# Designing a nanobody against BRISC and BRCA1-A complex member 2

A proline flanked by two tyrosines marks this site on vertebrate BRISC and BRCA1-A complex member 2. It lies in a loop beside a helix bearing both charged and aromatic side chains.

Target sequence: LCVCVREQVQYITQGYQKRREYIAAFLSHFGESIAEYDAEGFTKISLLLEGLEFFFMVHIVELPLYFPRDQPTFTFQSVYQYGSTGQPFVQVQKSYPYSPRWDGNEMAKRARVYFEEFSPQFREAAVANGKP

Starting nanobody (VHH): QVQLVESGGGLVQAGDSLRVSCAGSGFNFRFLSMGWFRQAPGKEREFVASIDWLGDTNYADSVRGRFTISRDNAESMMYLQMNSLKPEDTAVYYCAASTRVDLEDLIGSPELYWGQGTQVTVSS

A model of the two together, with the target as the first chain:
Amino acid sequence: LCVCVREQVQYITQGYQKRREYIAAFLSHFGESIAEYDAEGFTKISLLLEGLEFFFMVHIVELPLYFPRDQPTFTFQSVYQYGSTGQPFVQVQKSYPYSPRWDGNEMAKRARVYFEEFSPQFREAAVANGKP
Amino acid sequence: QVQLVESGGGLVQAGDSLRVSCAGSGFNFRFLSMGWFRQAPGKEREFVASIDWLGDTNYADSVRGRFTISRDNAESMMYLQMNSLKPEDTAVYYCAASTRVDLEDLIGSPELYWGQGTQVTVSS
Repeated sequence: LCVCVREQVQYITQGYQKRREYIAAFLSHFGESIAEYDAEGFTKISLLLEGLEFFFMVHIVELPLYFPRDQPTFTFQSVYQYGSTGQPFVQVQKSYPYSPRWDGNEMAKRARVYFEEFSPQFREAAVANGKP
Repeated sequence: QVQLVESGGGLVQAGDSLRVSCAGSGFNFRFLSMGWFRQAPGKEREFVASIDWLGDTNYADSVRGRFTISRDNAESMMYLQMNSLKPEDTAVYYCAASTRVDLEDLIGSPELYWGQGTQVTVSS
């Protein structure tokens, strides 16, 4: 087995371990709010969260190839409003406070704070731009 | 898109104080980490201070205790209060912003948004 193949396997293994760490931390920190997660590849997790007198979902799908260097995308989904084609209203957040140096637990704690602080803005956007 | 405009630079005497400001505009301004970098003639741009979206601050050792960074999210403003200025503080001061919390580690990264800079000159 050549050195370049071993390095590629090691890189893929480290990515899997980092994704697993992230998902495990979210399971631990969000337990009761977990709607679903990928137990085999650790590539996605979905949360059902409660803000001030409303519920919303956050989907974290297909953690990036170069995680944690590249940050995950959060897709906020309304449970009340729909888009123009009848799908649930969503808002994709690729730019949120993030550090690749955080471990999984810190990433989960920081994500919880962000979801709480952003959710009123998401609710306003869903009411303004979505259809009941 | 983030836009940053600095103001408040000028010429002062050693020991004086000066306050530089950064006006920001853009979607989700309150969720950005913001900071100041500076570049003296012939030198590399260096980190001065940062303040994250929750208000936590960080300072370069050379300015700790003399400079204070602050922000006003309602007015989309960030400030750097510079006290006890020294001739070695002479530089162009740049406002910077990112969604990344670790601004000090991002110098040279495309993930930093930059202002145009404001000149601060401290004469002896």

All structures and effects described here came from computation, with no experimental measurement. Residues are numbered sequentially along each chain, without an antibody numbering scheme.

At the start, the binder's Phe31 and Trp53 lay against that proline, target Pro97, and the adjoining helix, while CDR3 followed the target loop. Each trial was compared with the template, the best design up to that point.

## Trial 1: Arg30Tyr/Trp53Val

With Arg30Tyr/Trp53Val in place, the binder was predicted to bind far worse. In CDR1, Arg30 had formed a salt bridge with target Glu117, and in CDR2, Trp53 had covered target Pro97, Val113, Tyr114 and Glu117. The variant could not be placed reliably on the target. Losing either the charge or the broad ring could have been responsible, and the starting design remained the template.

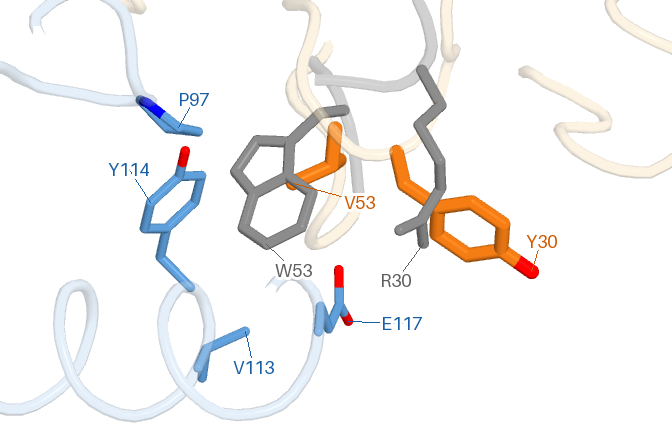
Arg30Tyr/Trp53Val near Pro97, Val113, Tyr114 and Glu117, with old side chains gray, new ones orange and target residues blue. The close-ups each come from a single predicted structure, whose polar contacts are dashed; the text goes by what most predictions agree on, which may be fewer bonds.

## Trial 2: Trp53Asp

Trp53Asp reinforced the modelled interaction. Aspartate gave up the tryptophan's contacts with target Val113, Tyr114 and Glu117, but still touched Pro97 and formed a salt bridge with Arg110. The binder's Leu54 also settled against that arginine. Pairing with the helix's positive charge apparently outweighed the lost aromatic surface, and this design became the template.

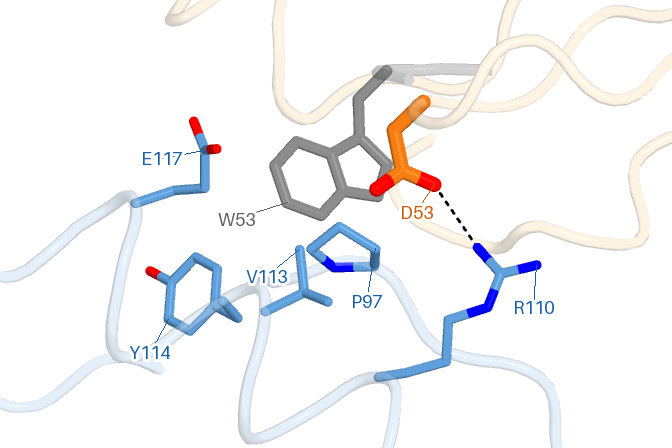
Trp53Asp with target Pro97, Arg110, Val113, Tyr114 and Glu117.

## Trial 3: Asp53Val

Asp53Val probably made a far worse binder. The aspartate had engaged target Pro97 and Arg110, whereas valine yielded no dependable pose. Valine offers neither aspartate's charge nor tryptophan's reach, which may explain why both variants containing it fared badly. Asp53 stayed.

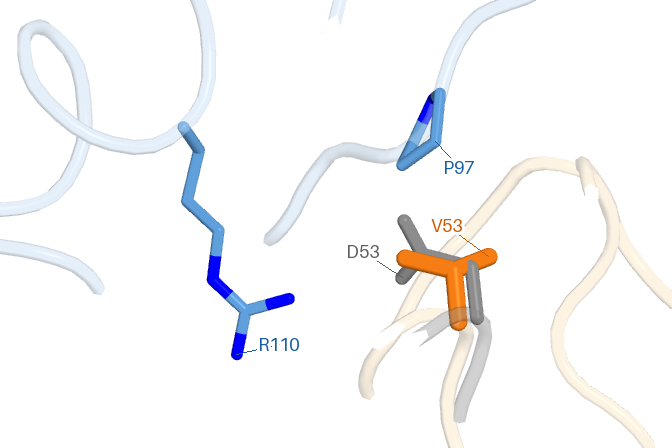
Asp53Val, overlaid on the earlier design's pose, with target Pro97 and Arg110.

## Trial 4: Asp56Asn

The binder with Asp56Asn was expected to bind about as tightly as the template. Asp56, in CDR2, had also formed a salt bridge with target Arg110, which the neutral asparagine hardly reached. That bridge seemed dispensable, perhaps because Asp53 already paired with the arginine. The template was unchanged.

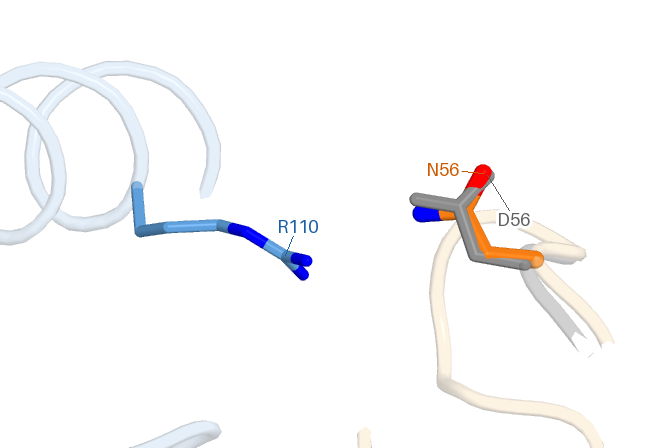
Asp56Asn with target Arg110.

## Trial 5: Asp56Phe

Asp56Phe was expected to weaken the complex. Phenylalanine likewise exchanged the salt bridge for a glancing contact with target Arg110. Since asparagine had lost the bridge harmlessly, the cost more likely came from putting a bulky, nonpolar ring in a polar setting. Asp56 was retained.

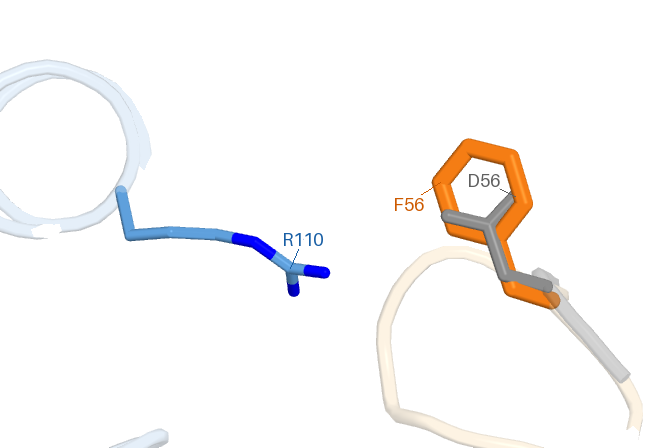
Asp56Phe with target Arg110.

## Trial 6: Asp102Tyr

Following Asp102Tyr, predicted binding was stronger. The CDR3 aspartate had only brushed target Tyr98, Ser99 and Pro100. Tyrosine lay against target Ser99, Arg101 and Trp102 and hydrogen-bonded to that tryptophan, suggesting that a ring with a polar tip suited this end of the loop.

Elsewhere, binder Phe27 met target Ser95, binder Arg100 picked up a hydrogen bond to the backbone of target Arg69, and the Asp56 salt bridge disappeared. This design became the template.

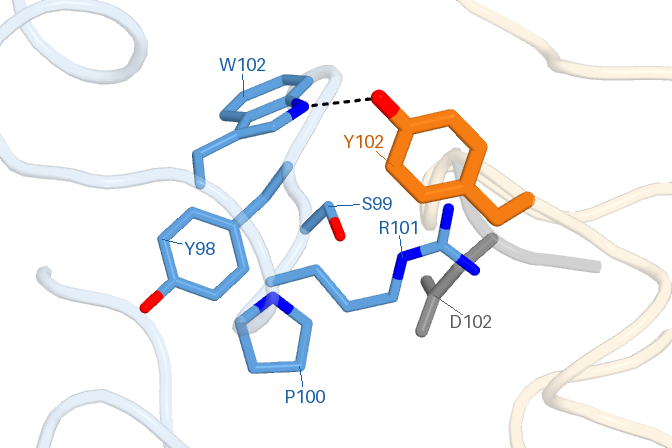
Asp102Tyr with target Tyr98, Ser99, Pro100, Arg101 and Trp102.

## Trial 7: Arg30Lys/Asp52Glu

With Arg30Lys/Asp52Glu, the binder was predicted to bind better. Lys30 preserved the salt bridge to target Glu117 and added a hydrogen bond to its backbone. In CDR2, Asp52 had paired with target Arg110, but Glu52 made no lasting contact. The new hydrogen bond was a plausible source of the gain, although neither mutation was tested alone. Both entered the template.

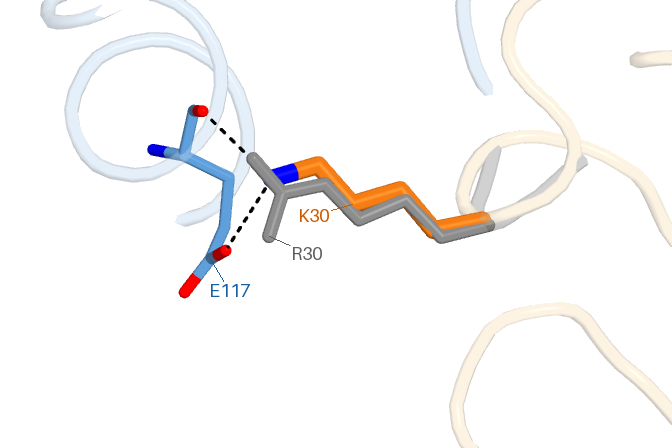
Arg30Lys with target Glu117.

## Trial 8: Phe31His

Phe31His greatly undermined the modelled interaction. Phe31, in CDR1, had nestled among target Pro97, Tyr114, Glu117 and Phe118, spanning loop and helix. Histidine kept Pro97 and Tyr114 and hydrogen-bonded to Glu117, but lost Phe118.

The binder also lost the hydrogen bond from Asn28 to target Gln121, and the packing of Thr99 and Val101 against target Tyr96 and Tyr98, respectively. A smaller, more polar ring apparently seated the whole interface less well. Phe31 was kept.

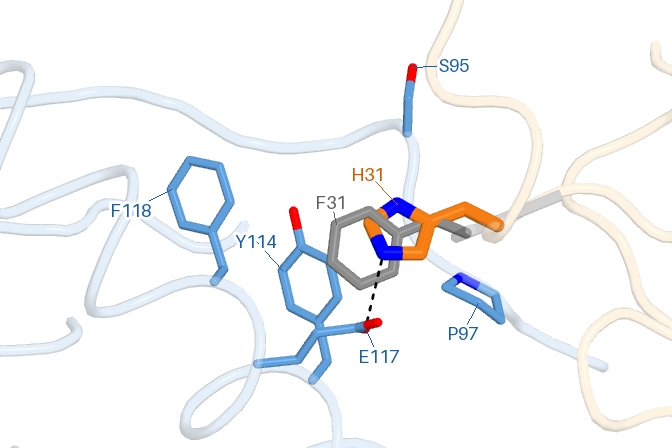
Phe31His with target Ser95, Pro97, Tyr114, Glu117 and Phe118.

## Trial 9: Arg100Ser

Arg100Ser probably made a worse binder. The CDR3 arginine had rested on target Tyr98 while hydrogen-bonding to Gln71 and the backbone of Arg69. Serine merely grazed Tyr98 and was presumably too short to reach the other loop. The template kept Arg100.

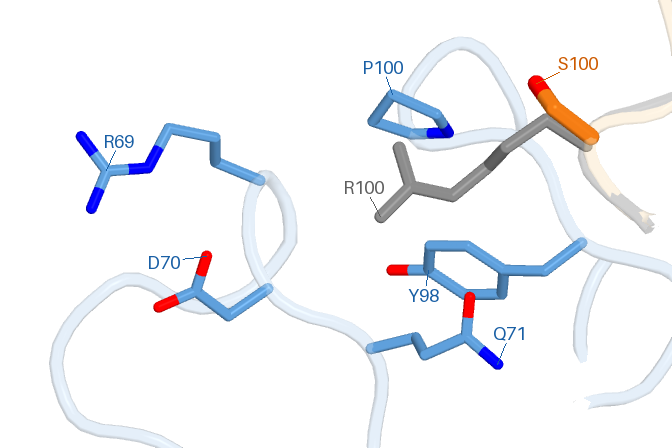
Arg100Ser with target Arg69, Asp70, Gln71, Tyr98 and Pro100.

## Trial 10: Phe31Leu/Leu54Asp

The binder with Phe31Leu/Leu54Asp was expected to bind far less tightly than the template. Leu31 held target Pro97 and Tyr114 but lost Glu117 and Phe118, while in CDR2, Asp54 replaced packing on target Arg110 with a salt bridge. The binder's Asn28 and Thr99 again let go of target Gln121 and Tyr96.

The resemblance to Phe31His suggested a problem at position 31, though Asp54 could also have contributed. Neither mutation was kept.

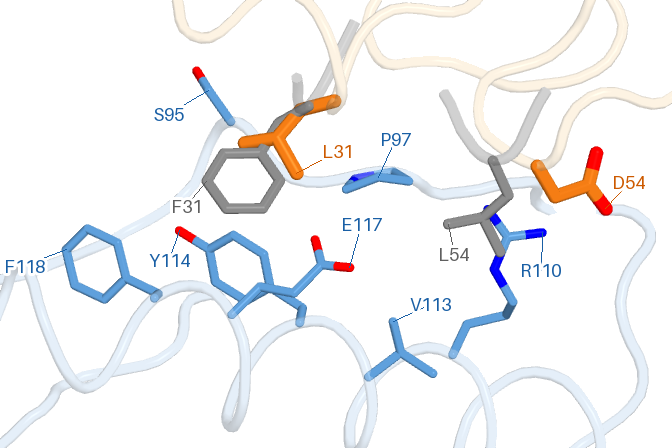
Phe31Leu/Leu54Asp with target Ser95, Pro97, Arg110, Val113, Tyr114, Glu117 and Phe118.

## Trial 11: Tyr102Trp

Tyr102Trp was expected to weaken the complex greatly. The larger ring only skimmed target Ser99 and Trp102, losing tyrosine's hydrogen bond and its contact with Arg101. Next door, binder Val101 came away from target Pro97 and Tyr98. The indole probably fitted poorly enough to disturb its neighbour, and Tyr102 stayed.

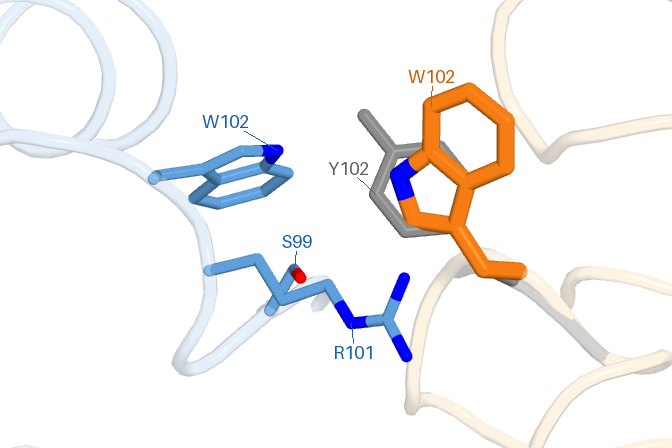
Tyr102Trp with target Ser99, Arg101 and Trp102.

## Trial 12: Val101Asp/Tyr102Asp

Following Val101Asp/Tyr102Asp, predicted binding was far weaker. Asp101 kept the backbone hydrogen bond with target Tyr98 and gained a hydrogen bond to Ser99 and a salt bridge with Arg101. However, valine's packing on target Pro97, Tyr98 and Trp102 vanished, and Asp102 traded the tyrosine's contacts for target Pro100. Binder Asn28, Phe31 and Arg100 also lost target Gln121, Phe118 and Gln71, respectively.

The new polar contacts apparently could not replace the packing. Because this pair also reversed the favorable Asp102Tyr, the effect of Asp101 itself remained uncertain. Both were discarded.

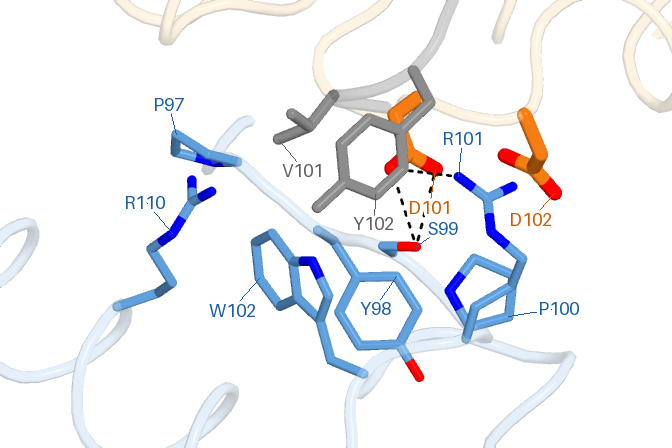
Val101Asp/Tyr102Asp with target Pro97, Tyr98, Ser99, Pro100, Arg101, Trp102 and Arg110.

## Trial 13: Asn28Tyr/Tyr102Phe

With Asn28Tyr/Tyr102Phe in place, the binder was predicted to bind worse. In CDR1, Tyr28 exchanged the hydrogen bond to target Gln121 for packing on Phe118. Phe102 still lay against target Ser99 and Arg101 but no longer engaged Trp102, and binder Val101 lost target Pro97 and Tyr98. This was consistent with a role for the Tyr102 hydroxyl, but either mutation could have caused the decline. The template stood.

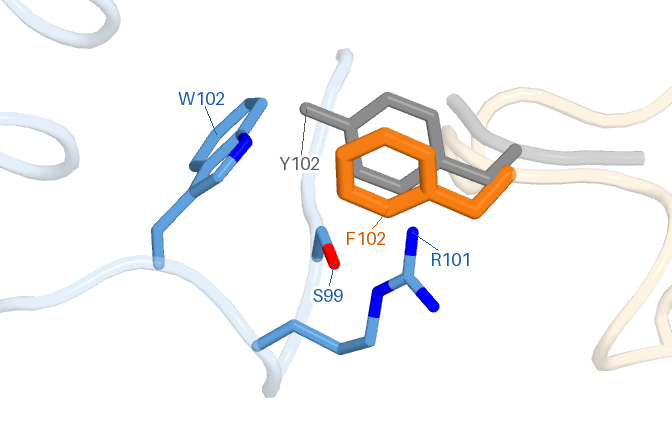
Tyr102Phe with target Ser99, Arg101 and Trp102.

## Trial 14: Leu54Val/Thr99Ile

Leu54Val/Thr99Ile severely undermined the modelled interaction. Val54 scarcely reached target Arg110 and Val113, where leucine had rested on the arginine. In CDR3, Ile99 added target Pro97 to threonine's contacts with Ser95 and Tyr96, but the backbone hydrogen bond with Tyr98 was lost. Binder Glu52 gained a salt bridge with target Arg110.

Disturbed backbone pairing, the shorter side chain at 54, or both may have outweighed these gains. Neither mutation was carried forward.

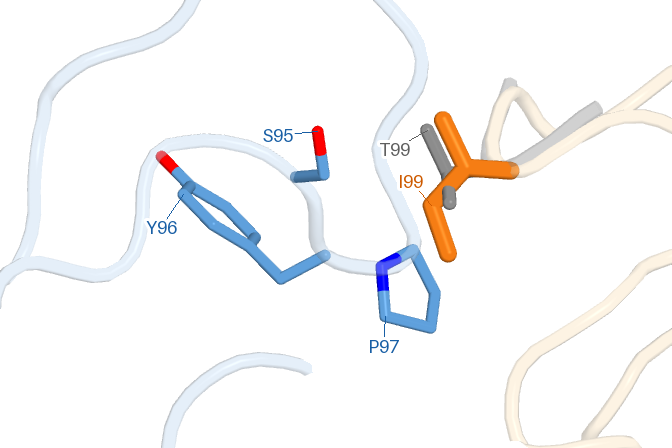
Thr99Ile with target Ser95, Tyr96 and Pro97.

## Trial 15: Arg100Lys/Tyr102Trp

Arg100Lys/Tyr102Trp probably made a far worse binder. No trustworthy pose emerged, so it was unclear what became of the binder's Arg100 contacts with target Arg69, Gln71 and Tyr98, or its Tyr102 contacts with target Ser99, Arg101 and Trp102. Tyr102Trp had been very costly alone, so this trial said little about lysine. The template was retained.

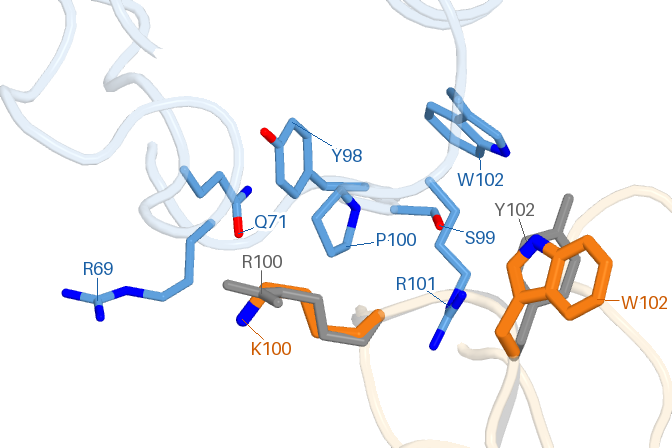
Arg100Lys/Tyr102Trp with target Arg69, Gln71, Tyr98, Ser99, Pro100, Arg101 and Trp102.

## The resulting design

The best design came from trial 7 and carried Arg30Lys/Asp52Glu/Trp53Asp/Asp102Tyr. It was predicted to bind far better than the start, with a confidently modelled interface.

Final sequence: QVQLVESGGGLVQAGDSLRVSCAGSGFNFKFLSMGWFRQAPGKEREFVASIEDLGDTNYADSVRGRFTISRDNAESMMYLQMNSLKPEDTAVYYCAASTRVYLEDLIGSPELYWGQGTQVTVSS

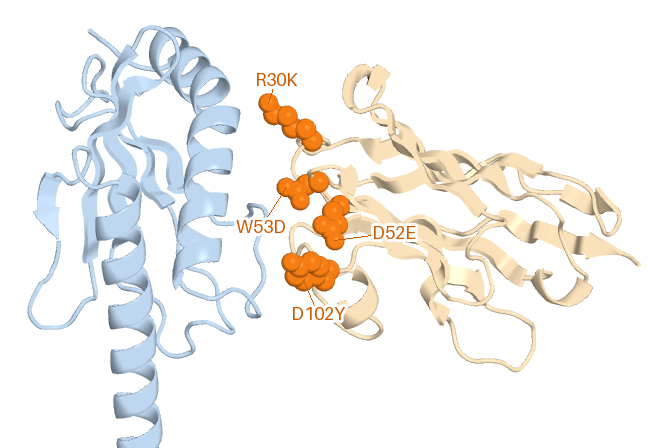
The final complex, with the target pale blue, the binder pale orange and side chains differing from the start as orange spheres.

## What the target wants

Along the helix, the predictions favored phenylalanine at binder position 31, between target Pro97 and Phe118, and aspartate at 53, facing target Arg110. The best design also paired Lys30 with target Glu117, Asn28 with target Gln121 and Leu54 with target Arg110, although these positions were only varied in combination.

Along the loop, they favored a long hydrogen-bond donor, arginine, at binder position 100, and tyrosine at 102, reaching target Trp102. Binder Thr99 and Val101 supplied packing and backbone pairing with target Tyr98, while binder Asp105, never varied, paired with target Arg101.

The predictions argued against histidine at 31, valine at 53, phenylalanine at 56, serine at 100, and tryptophan or aspartate at 102. Extra salt bridges did not rescue variants that lost packing or backbone pairing, so the models favored preserving that close fit before adding charge.